Student: The target is the DUF930 domain-containing protein from Chelatococcus reniformis: MIRMAVLAMGVTLLGVAQAAAESHLDHVLKRLEPDSRFNQVCDMAAMAAIGKSEAGLRPDRAMLDAAGPVKRVGDTATGEGAVIRSKGHWYGLSFVCETTPDRMRVRSFDYKLLGEIPQSKWEELGLWR

The starting antibody Fv, with heavy (HC) and light (LC) chains each numbered sequentially, is: VH: EVKLEESGGGLVQPGGSMKLSCVASGFSFSNSYMNWVRQSPEKGLDWVAEIEIKLYDGVTHYAESVKGRFTISRDDSKNSVYLQMNNLRPEDTGIYYCTPTIVAMMYWGQGTLVTVSA VL: DVVMTQTPLSLPVSLGDQASISCRSSQSVLNKYGNNYLHWFLQKPGQSPKLLIYKASNRASGVPERFSGSGSGTDFTLKISRVEAEDLGVYFCSQDYQLPITFGGGTKLEIK

Predicted complex (target, then binder):
């Protein structure tokens, strides 16, 4: 009886933990200013897309406006000066990011890698190791 | 150039099953939400299902009329989206399109015809 | 569900005429950031739908300037300044502000 109750609670706790994690992220995102929420979900999508598609890259930071302006029309943003950091190195990219109407999710993300940013340009762009 | 090619349609009896496939190229398939939309003369354009990207665990959404009977899925390694249709009804008859959500449903394939008739 | 209502159902025109098609949604499709999640499609005979206008007023790539979209919230209009033969077909509006995604019943643009 006790062992079966622990297993049932274990499965229930995994389901509750997943729901709580989604609710926590959504709760955090809902509190962000509109532009900050947009940038946050697009940064997450950039890191996920690049980490999935580019062998040897493990992005841990993205800034979509670091090396150039971001143009936003509707809830679509485009830019030529985005940067991501992977393993202590920075890489430039161009991108297109389209969010959902509530800016809680990205429903389309596309990019092109532009190459590694030389360390001599890091200070100018506000980049760090 | 973007290409979307639906396949797997045909004639099926009520209560039957069918699986549709769509192969895509020319856009970032794995980072785009994918949809199935159907069209019939009687009902016009009718959204069927949506699947999110892997970043959001591939969460799925369904029109109420197909919930519990249809399953959307994707295989990003094959640039493919699927629609498993079970317990088919005559009102499911139509041309089925796959379409990515980019700025809207920007690209549509040629469609595949599903006919559910006794 | 957001119900999309198009008028007219049929719009007979002569070539060179201006055409105007209305789409109304049963609730607002304007998000709190000022963007309307209302889109227009053209389906020519024997073809799949093609995107013309997205987010109320933005022309898709390759769409001629004679097409324009306007409106906000619940009331939207598609205008064609000079109808050409290749503009004939069925026009649909659609919203993707919330699920389920819904479409208007269509407006058939046809020659008198």
């Amino acid at each position: 009886m006790i062992r079966m109750a622990v297993l049932a609670m274990g499965v229930t706790l995994l389901g509750v933990a997943q729901a709580a994690a989604e609710s926590h992220l959504d709760h955090v995102l809902k509190r962000l200013e509109p532009d900050s929420r947009f940038n946050q979900v697009c940064d997450m999508a950039a890191m996920a897309a690049i980490g999935k598609s580019e062998a040897g890259l493990r992005p841990d930071r993205a800034m979509l406006d670091a090396a150039g302006p971001v143009k936003r029309v509707g809830d679509t943003a485009t830019g030529e000066g985005a940067v991501i950091r992977s393993k202590g190195h920075w890489y430039g990219l161009s991108f297109v990011c389209e969010t959902t109407p509530d800016r809680m999710r990205v429903r389309s993300f596309d990019y092109k890698l532009l190459g590694e940013i030389p360390q001599s340009k890091w200070e100018e762009l506000g980049l760090w190791r | 150039e973007v290409k979307l090619e639906e396949s797997g349609g045909g004639l099926v009896q009520p209560g039957g099953s069918m699986k549709l496939s769509c192969v895509a190229s020319g856009f970032s398939f794995s980072n785009s939400y994918m949809n199935w939309v159907r069209q019939s003369p009687e009902k016009g354009l009718d959204w069927v299902a949506e699947i999110e990207i892997k970043l959001y665990d591939g969460v799925t959404h369904y029109a109420e009329s197909v919930k519990g009977r249809f399953t959307i899925s994707r295989d990003d390694s094959k640039n493919s989206v699927y629609l498993q249709m079970n317990n088919l009804r005559p009102e499911d008859t139509g041309i089925y399109y796959c379409t990515p959500t980019i700025v809207a449903m920007m690209y549509w394939g040629q469609g595949t015809l599903v006919t559910v008739s006794a | 569900d957001v119900v999309m209502t198009q008028t007219p159902l049929s719009l007979p025109v002569s070539l060179g005429d201006q055409a105007s098609i209305s789409c109304r949604s049963s609730q607002s499709v304007l998000n709190k950031y000022g963007n309307n999640y209302l889109h227009w499609f053209l389906q020519k005979p024997g073809q799949s739908p093609k995107l013309l206008i997205y987010k109320a007023s933005n022309r898709a790539s390759g769409v001629p300037e004679r097409f324009s979209g306007s409106g906000s919230g619940t009331d939207f209009t598609l205008k064609i300044s000079r109808v050409e033969a290749e503009d004939l077909g069925v026009y649909f509006c659609s919203q993707d502000y919330q699920l389920p995604i819904t479409f208007g019943g269509g407006t058939k643009l046809e020659i008198k």

Tutor: Every structure and every effect on binding here is a model's prediction, and none is a measurement.

Student: What happens with HC N31G and HC Y33H together?

Tutor: Predicted binding is far weaker than for the starting design. There, HC Asn31 rests against target Ala49 and Phe109 and hydrogen-bonds to Lys52, while HC Tyr33 lies against target Val106 and Arg107. Both also pair their backbones with the target's. The mutant cannot be placed reliably, so lost packing and a floppier loop from glycine are only plausible causes.

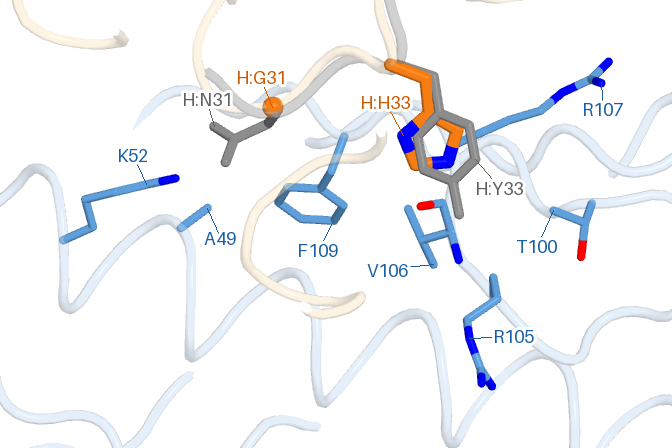
HC N31G and Y33H are overlaid on the earlier pose near target Lys52, Arg107 and Phe109, with old side chains gray, new ones orange and target residues blue. Only one of the repeated predictions is pictured each time, with dashes for its possible hydrogen bonds; the description keeps to bonds found in a majority of the models.

Student: And HC S32G, HC Y56N and LC Y37N?

Tutor: That combination is computed to be very unfavorable, with no dependable pose. Each original residue makes a hydrogen bond: HC Ser32 to target Ser108, HC Tyr56 to the backbone of target Val106, and LC Tyr37 to target Asp75. Both rings also provide packing that asparagine probably cannot match, but the three effects are inseparable.

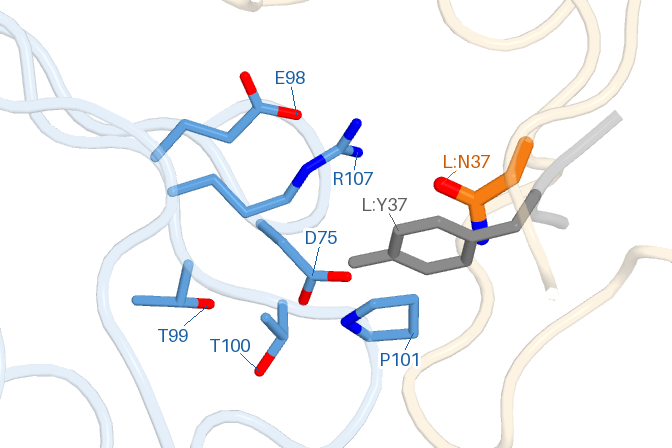
LC Y37N is shown near target Asp75 and Pro101.

Student: How about HC S28L, Y56P and V103I?

Tutor: Predicted affinity falls sharply, and the binding geometry is uncertain. In the starting design, HC Ser28 hydrogen-bonds to the backbone of target Phe109, which a leucine side chain cannot do, whereas HC Val103 only grazes the target. Proline removes the HC Tyr56 ring and may also distort its loop.

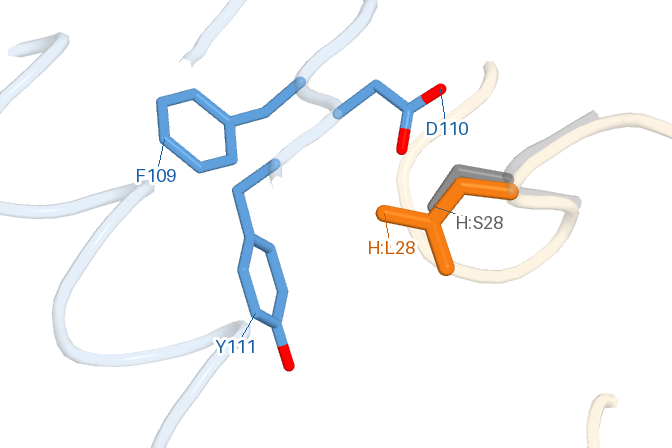
HC S28L is overlaid on the earlier pose beside target Phe109 and Asp110.

Student: What does LC D96E do alone?

Tutor: It is inferior by the score, so the starting design stays. LC Asp96 forms a salt bridge with target Arg107. Glutamate keeps that bridge, but it is one carbon longer and brings its negative charge near target Glu98, which may contribute to the loss.

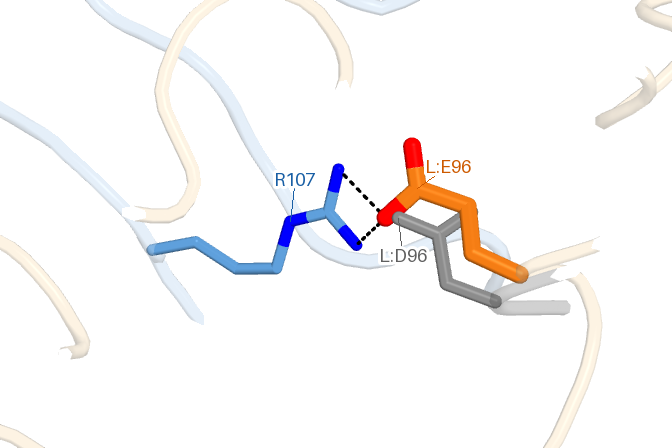
LC D96E is shown with target Arg107.

Student: What about HC Y33F?

Tutor: Predicted affinity rises, making this the best design so far. Phenylalanine keeps the packing on target Val106 and Arg107 and the backbone hydrogen bond to Arg107. It also reaches target Arg105, which gains a salt bridge with HC Glu52. Removing the hydroxyl may let that arginine settle against the ring and the acid.

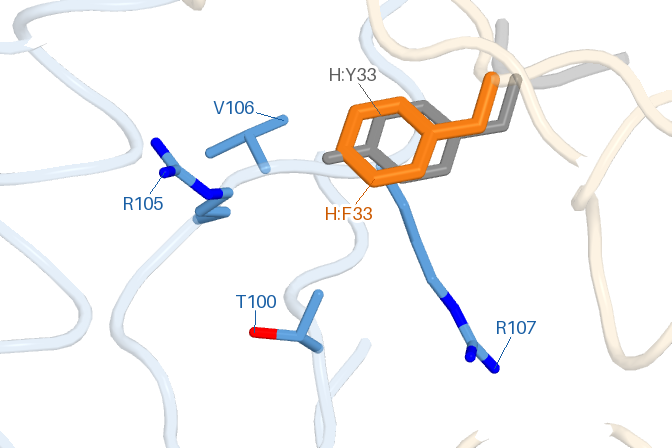
HC Y33F is shown with target Arg105, Val106 and Arg107.

Student: With HC Phe33 carried forward, how does LC D96E fare?

Tutor: Predicted binding is weaker here too. The bridge to target Arg107 survives, and this time no close approach to target Glu98 appears, so repulsion cannot explain both results. Perhaps the shorter aspartate simply meets the arginine with better geometry.

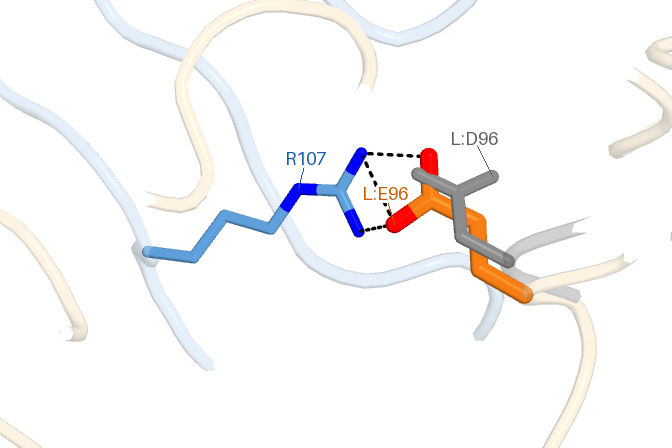
LC D96E is shown beside target Arg107 in the HC Phe33 background.

Student: And the replacement HC F33W?

Tutor: That mutant is expected to be a weaker binder. Tryptophan retains the phenylalanine's contacts, adds packing on target Thr100 and hydrogen-bonds to the backbone of target Val106. The contacts therefore don't explain the decline, though the bulkier ring may fit less comfortably.

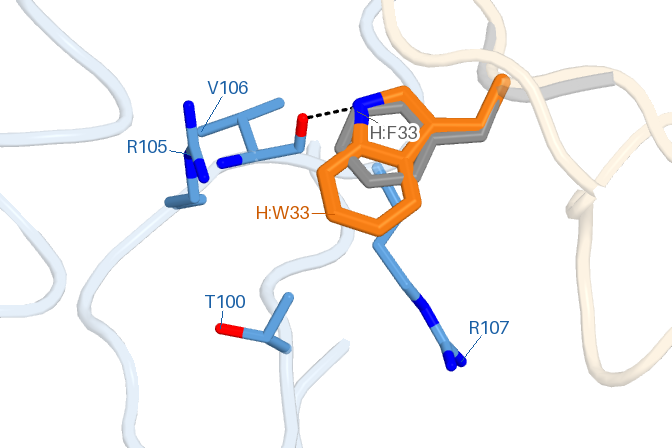
HC F33W is shown among target Thr100, Arg105, Val106 and Arg107.

Student: What comes of pairing HC S32L with LC D96Q?

Tutor: Predicted affinity falls steeply. HC Leu32 presses against target Ser108, but neutral LC Gln96 has only a backbone hydrogen bond to target Arg107 in place of the salt bridge. HC Ser30 and Asn31 also lose their hydrogen bonds to target Lys52, which now pairs with HC Asp76. Either the missing charge or a loop displaced by leucine could be responsible.

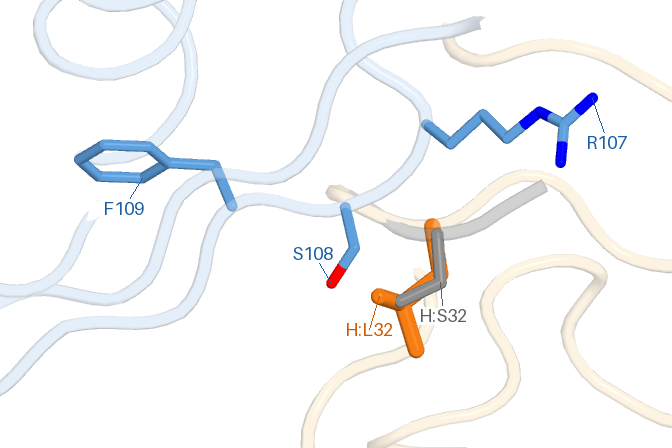
HC S32L is shown by target Arg107, Ser108 and Phe109.

Student: What about HC L55I, HC D57N and LC Y37V?

Tutor: This mutant is far inferior by the score and has no trustworthy placement. In the best design so far, HC Leu55 sits on Ala45 and Ala48 of a target helix, while HC Asp57 hardly engages the target. Isoleucine changes the shape offered to that helix, and valine cannot reproduce the hydrogen bond from LC Tyr37 to target Asp75. Both could matter.

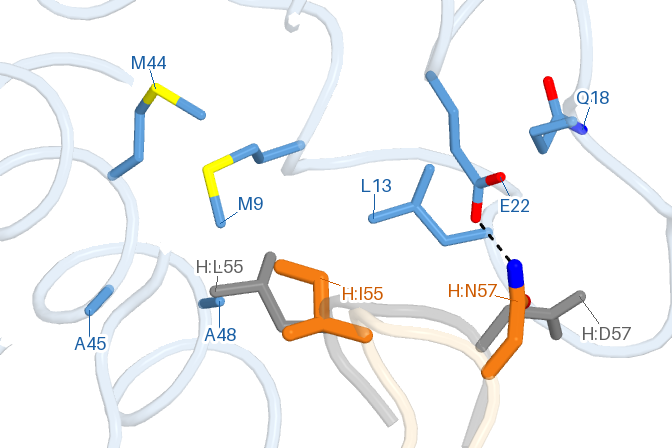
HC L55I and D57N are shown with target Gln18, Ala45 and Ala48.

Student: And HC F33I, HC Y56D and LC Y37T?

Tutor: Predicted binding is much weaker. Three aromatic rings go at once: two that cover the target's Arg105 and Val106, and one that meets its Pro101. Losing so much packing surface is a likely cause, but the modelled complex is too uncertain to show it.

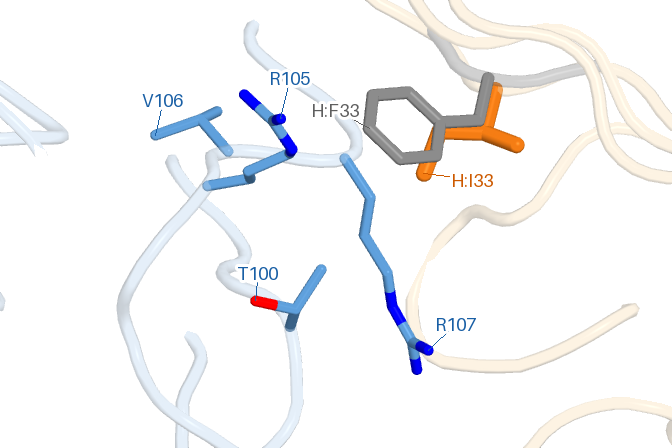
HC F33I is overlaid on the earlier pose near target Arg105, Val106 and Arg107.

Student: How do HC T101A and LC Y97V do together?

Tutor: The pair is computed to be favorable, and both join HC Phe33 in the best design so far. Alanine lies against target Arg107 as threonine did, while valine only brushes target Pro101, where tyrosine made fuller contact. No new interaction accounts for the gain, and neither replacement can be credited alone.

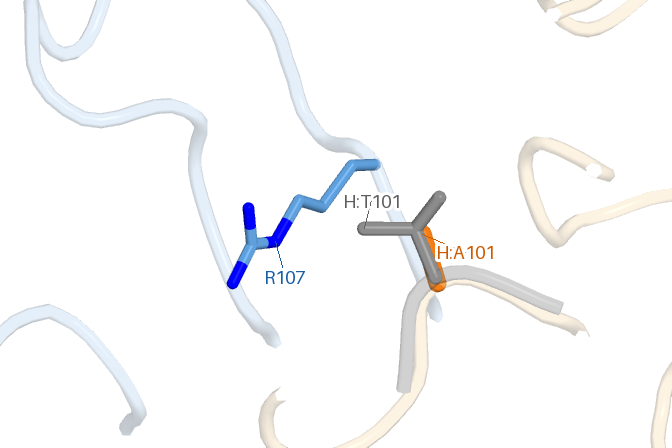
HC T101A is shown next to target Arg107.

Student: What does HC F33T do to that design?

Tutor: Predicted affinity falls a long way, and no convincing pose emerges. Threonine is small and branched, so it probably cannot cover target Val106 and Arg107 as the ring does. Being a single replacement, it shows that this side chain matters to the prediction, even though the position's hydrogen bond comes from the backbone.

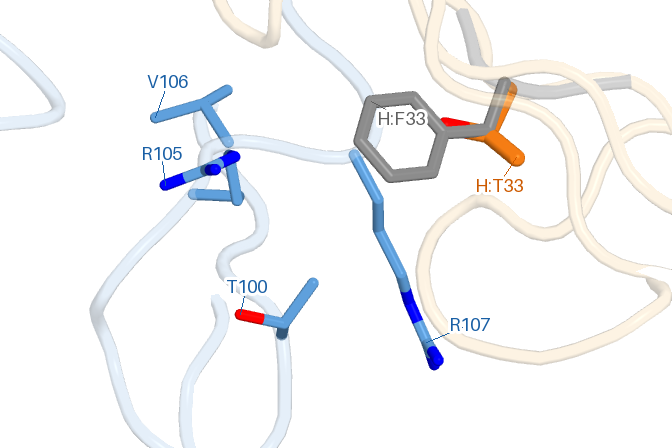
HC F33T is overlaid on the earlier pose by target Val106 and Arg107.

Student: And on the other chain, LC Y33F?

Tutor: Predicted binding is essentially unchanged, and tyrosine is retained. The ring still nestles among target Pro34, Asp102 and Arg103. Its hydrogen bond to target Arg37 disappears, while one forms between HC Ser32 and target Ser108. The hydroxyl seems dispensable, or its loss is offset.

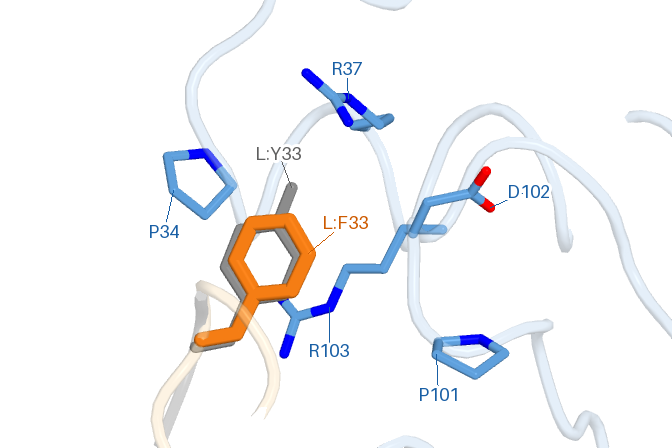
LC Y33F is shown with target Pro34, Arg37, Asp102 and Arg103.

Student: What about HC E52V, HC Y56F and LC Y33N?

Tutor: That is expected to be a far weaker binder, with its orientation unresolved. The replacements remove the acid that pairs with target Arg105, the hydroxyl of the tyrosine bonded to target Val106, and the ring lying against target Pro34. Their separate costs are unknown.

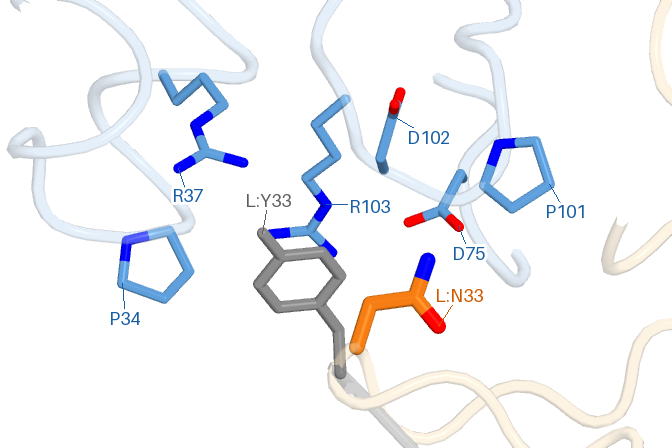
LC Y33N is overlaid on the earlier pose near target Pro34, Arg37 and Asp102.

Student: What happens with HC S32V, V103R and M106E?

Tutor: The mutant is superior by the score and becomes the best design so far. HC Val32 fits against target Ser108, which serine only skimmed. HC Arg103 keeps a backbone hydrogen bond to target Glu98, and HC Glu106 makes no lasting target contact. Elsewhere, HC Ser30 gains packing on target Lys52, HC Ser28 loses it on target Asp110, and LC Lys55 no longer sits near the like-charged target Arg107. Valine may fill a small gap, but its share of the gain is not isolated.

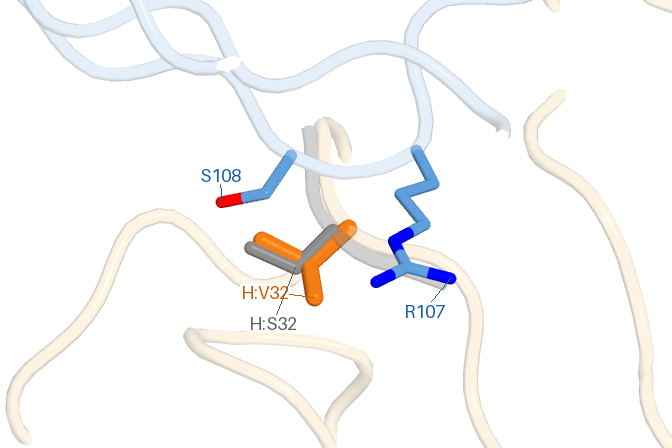
HC S32V is shown beside target Arg107 and Ser108.

Student: From there, what do HC N31K and L55V do?

Tutor: They are computed to be strongly unfavorable. HC Lys31 keeps the packing and backbone pairing but loses asparagine's hydrogen bond to target Lys52, whose positive charge may repel it. HC Ser30 lets go of that lysine too. The shorter HC Val55 leaves target Ala45 and scarcely reaches Ala48, and HC Tyr56 loses its packing on target Val106.

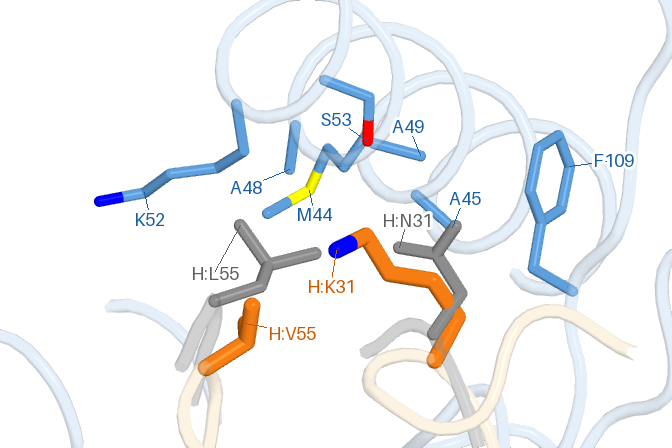
HC N31K and L55V are shown with target Ala45, Ala48, Lys52 and Phe109.

Student: And HC Y56D with LC N35L?

Tutor: Predicted binding is weaker, so neither is kept. HC Asp56 gains a salt bridge to target Arg105, but HC Glu52 loses its own, and the tyrosine's contacts with target Val106 vanish. LC Leu35 touches target Gly74 and Asp75 without asparagine's hydrogen bond. Target Asp75 also loses its bond to LC Asn31, although it gains a bridge to LC Lys55. The new charge pairs apparently do not repay the losses.

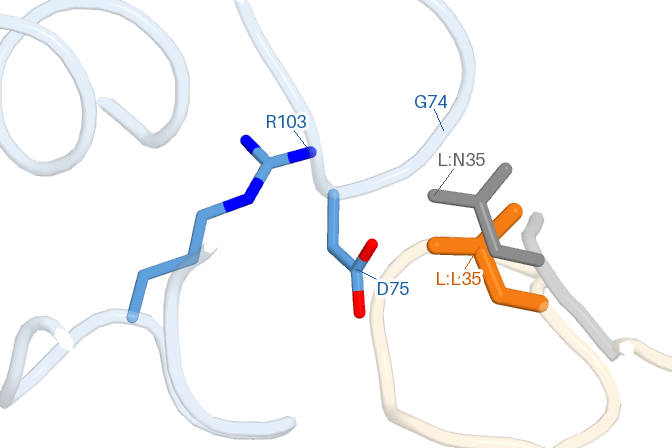
LC N35L is shown near target Gly74 and Asp75.

Student: Which design is best overall?

Tutor: The one carrying HC S32V, Y33F, T101A, V103R and M106E with LC Y97V. Its predicted binding is far stronger than the starting design's, and its interface is modelled with confidence.

Its sequence is: VH: EVKLEESGGGLVQPGGSMKLSCVASGFSFSNVFMNWVRQSPEKGLDWVAEIEIKLYDGVTHYAESVKGRFTISRDDSKNSVYLQMNNLRPEDTGIYYCTPAIRAMEYWGQGTLVTVSA VL: DVVMTQTPLSLPVSLGDQASISCRSSQSVLNKYGNNYLHWFLQKPGQSPKLLIYKASNRASGVPERFSGSGSGTDFTLKISRVEAEDLGVYFCSQDVQLPITFGGGTKLEIK

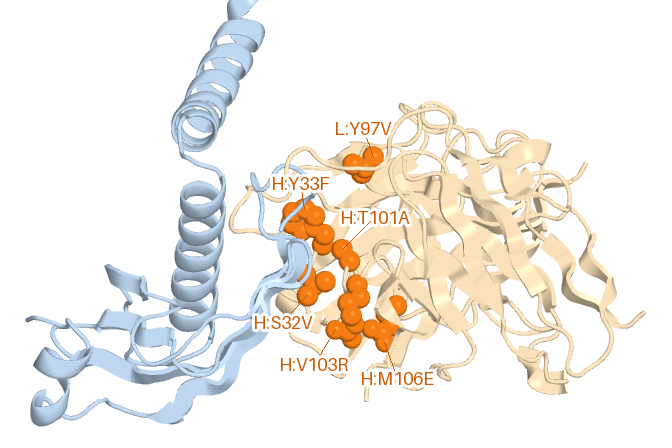
The whole final complex has the target in pale blue and the binder in pale orange, with side chains that differ from the start as orange spheres.

Student: So what does this target want from a binder?

Tutor: The predictions favor a loop whose backbone, at HC 31 and 33, pairs with target Phe109 and Arg107. The clearest side-chain preferences are phenylalanine at HC 33, ahead of tyrosine and tryptophan and far ahead of threonine, and aspartate over glutamate at LC 96, opposite target Arg107. At LC 33, tyrosine and phenylalanine serve about equally.

The rest comes from combined replacements and is less certain. The predictions favor HC Asn31 facing target Lys52, HC Leu55 on the helix alanines, HC Glu52 and Tyr56 around target Arg105, and hydrogen-bond donors at LC 31, 35 and 37 around target Asp75. Compact side chains, valine at HC 32 and alanine at HC 101, are accommodated. The predictions argue against stripping the rings from HC 56 and LC 37, putting a positive charge beside target Lys52, or adding a salt bridge at the expense of existing packing and hydrogen bonds.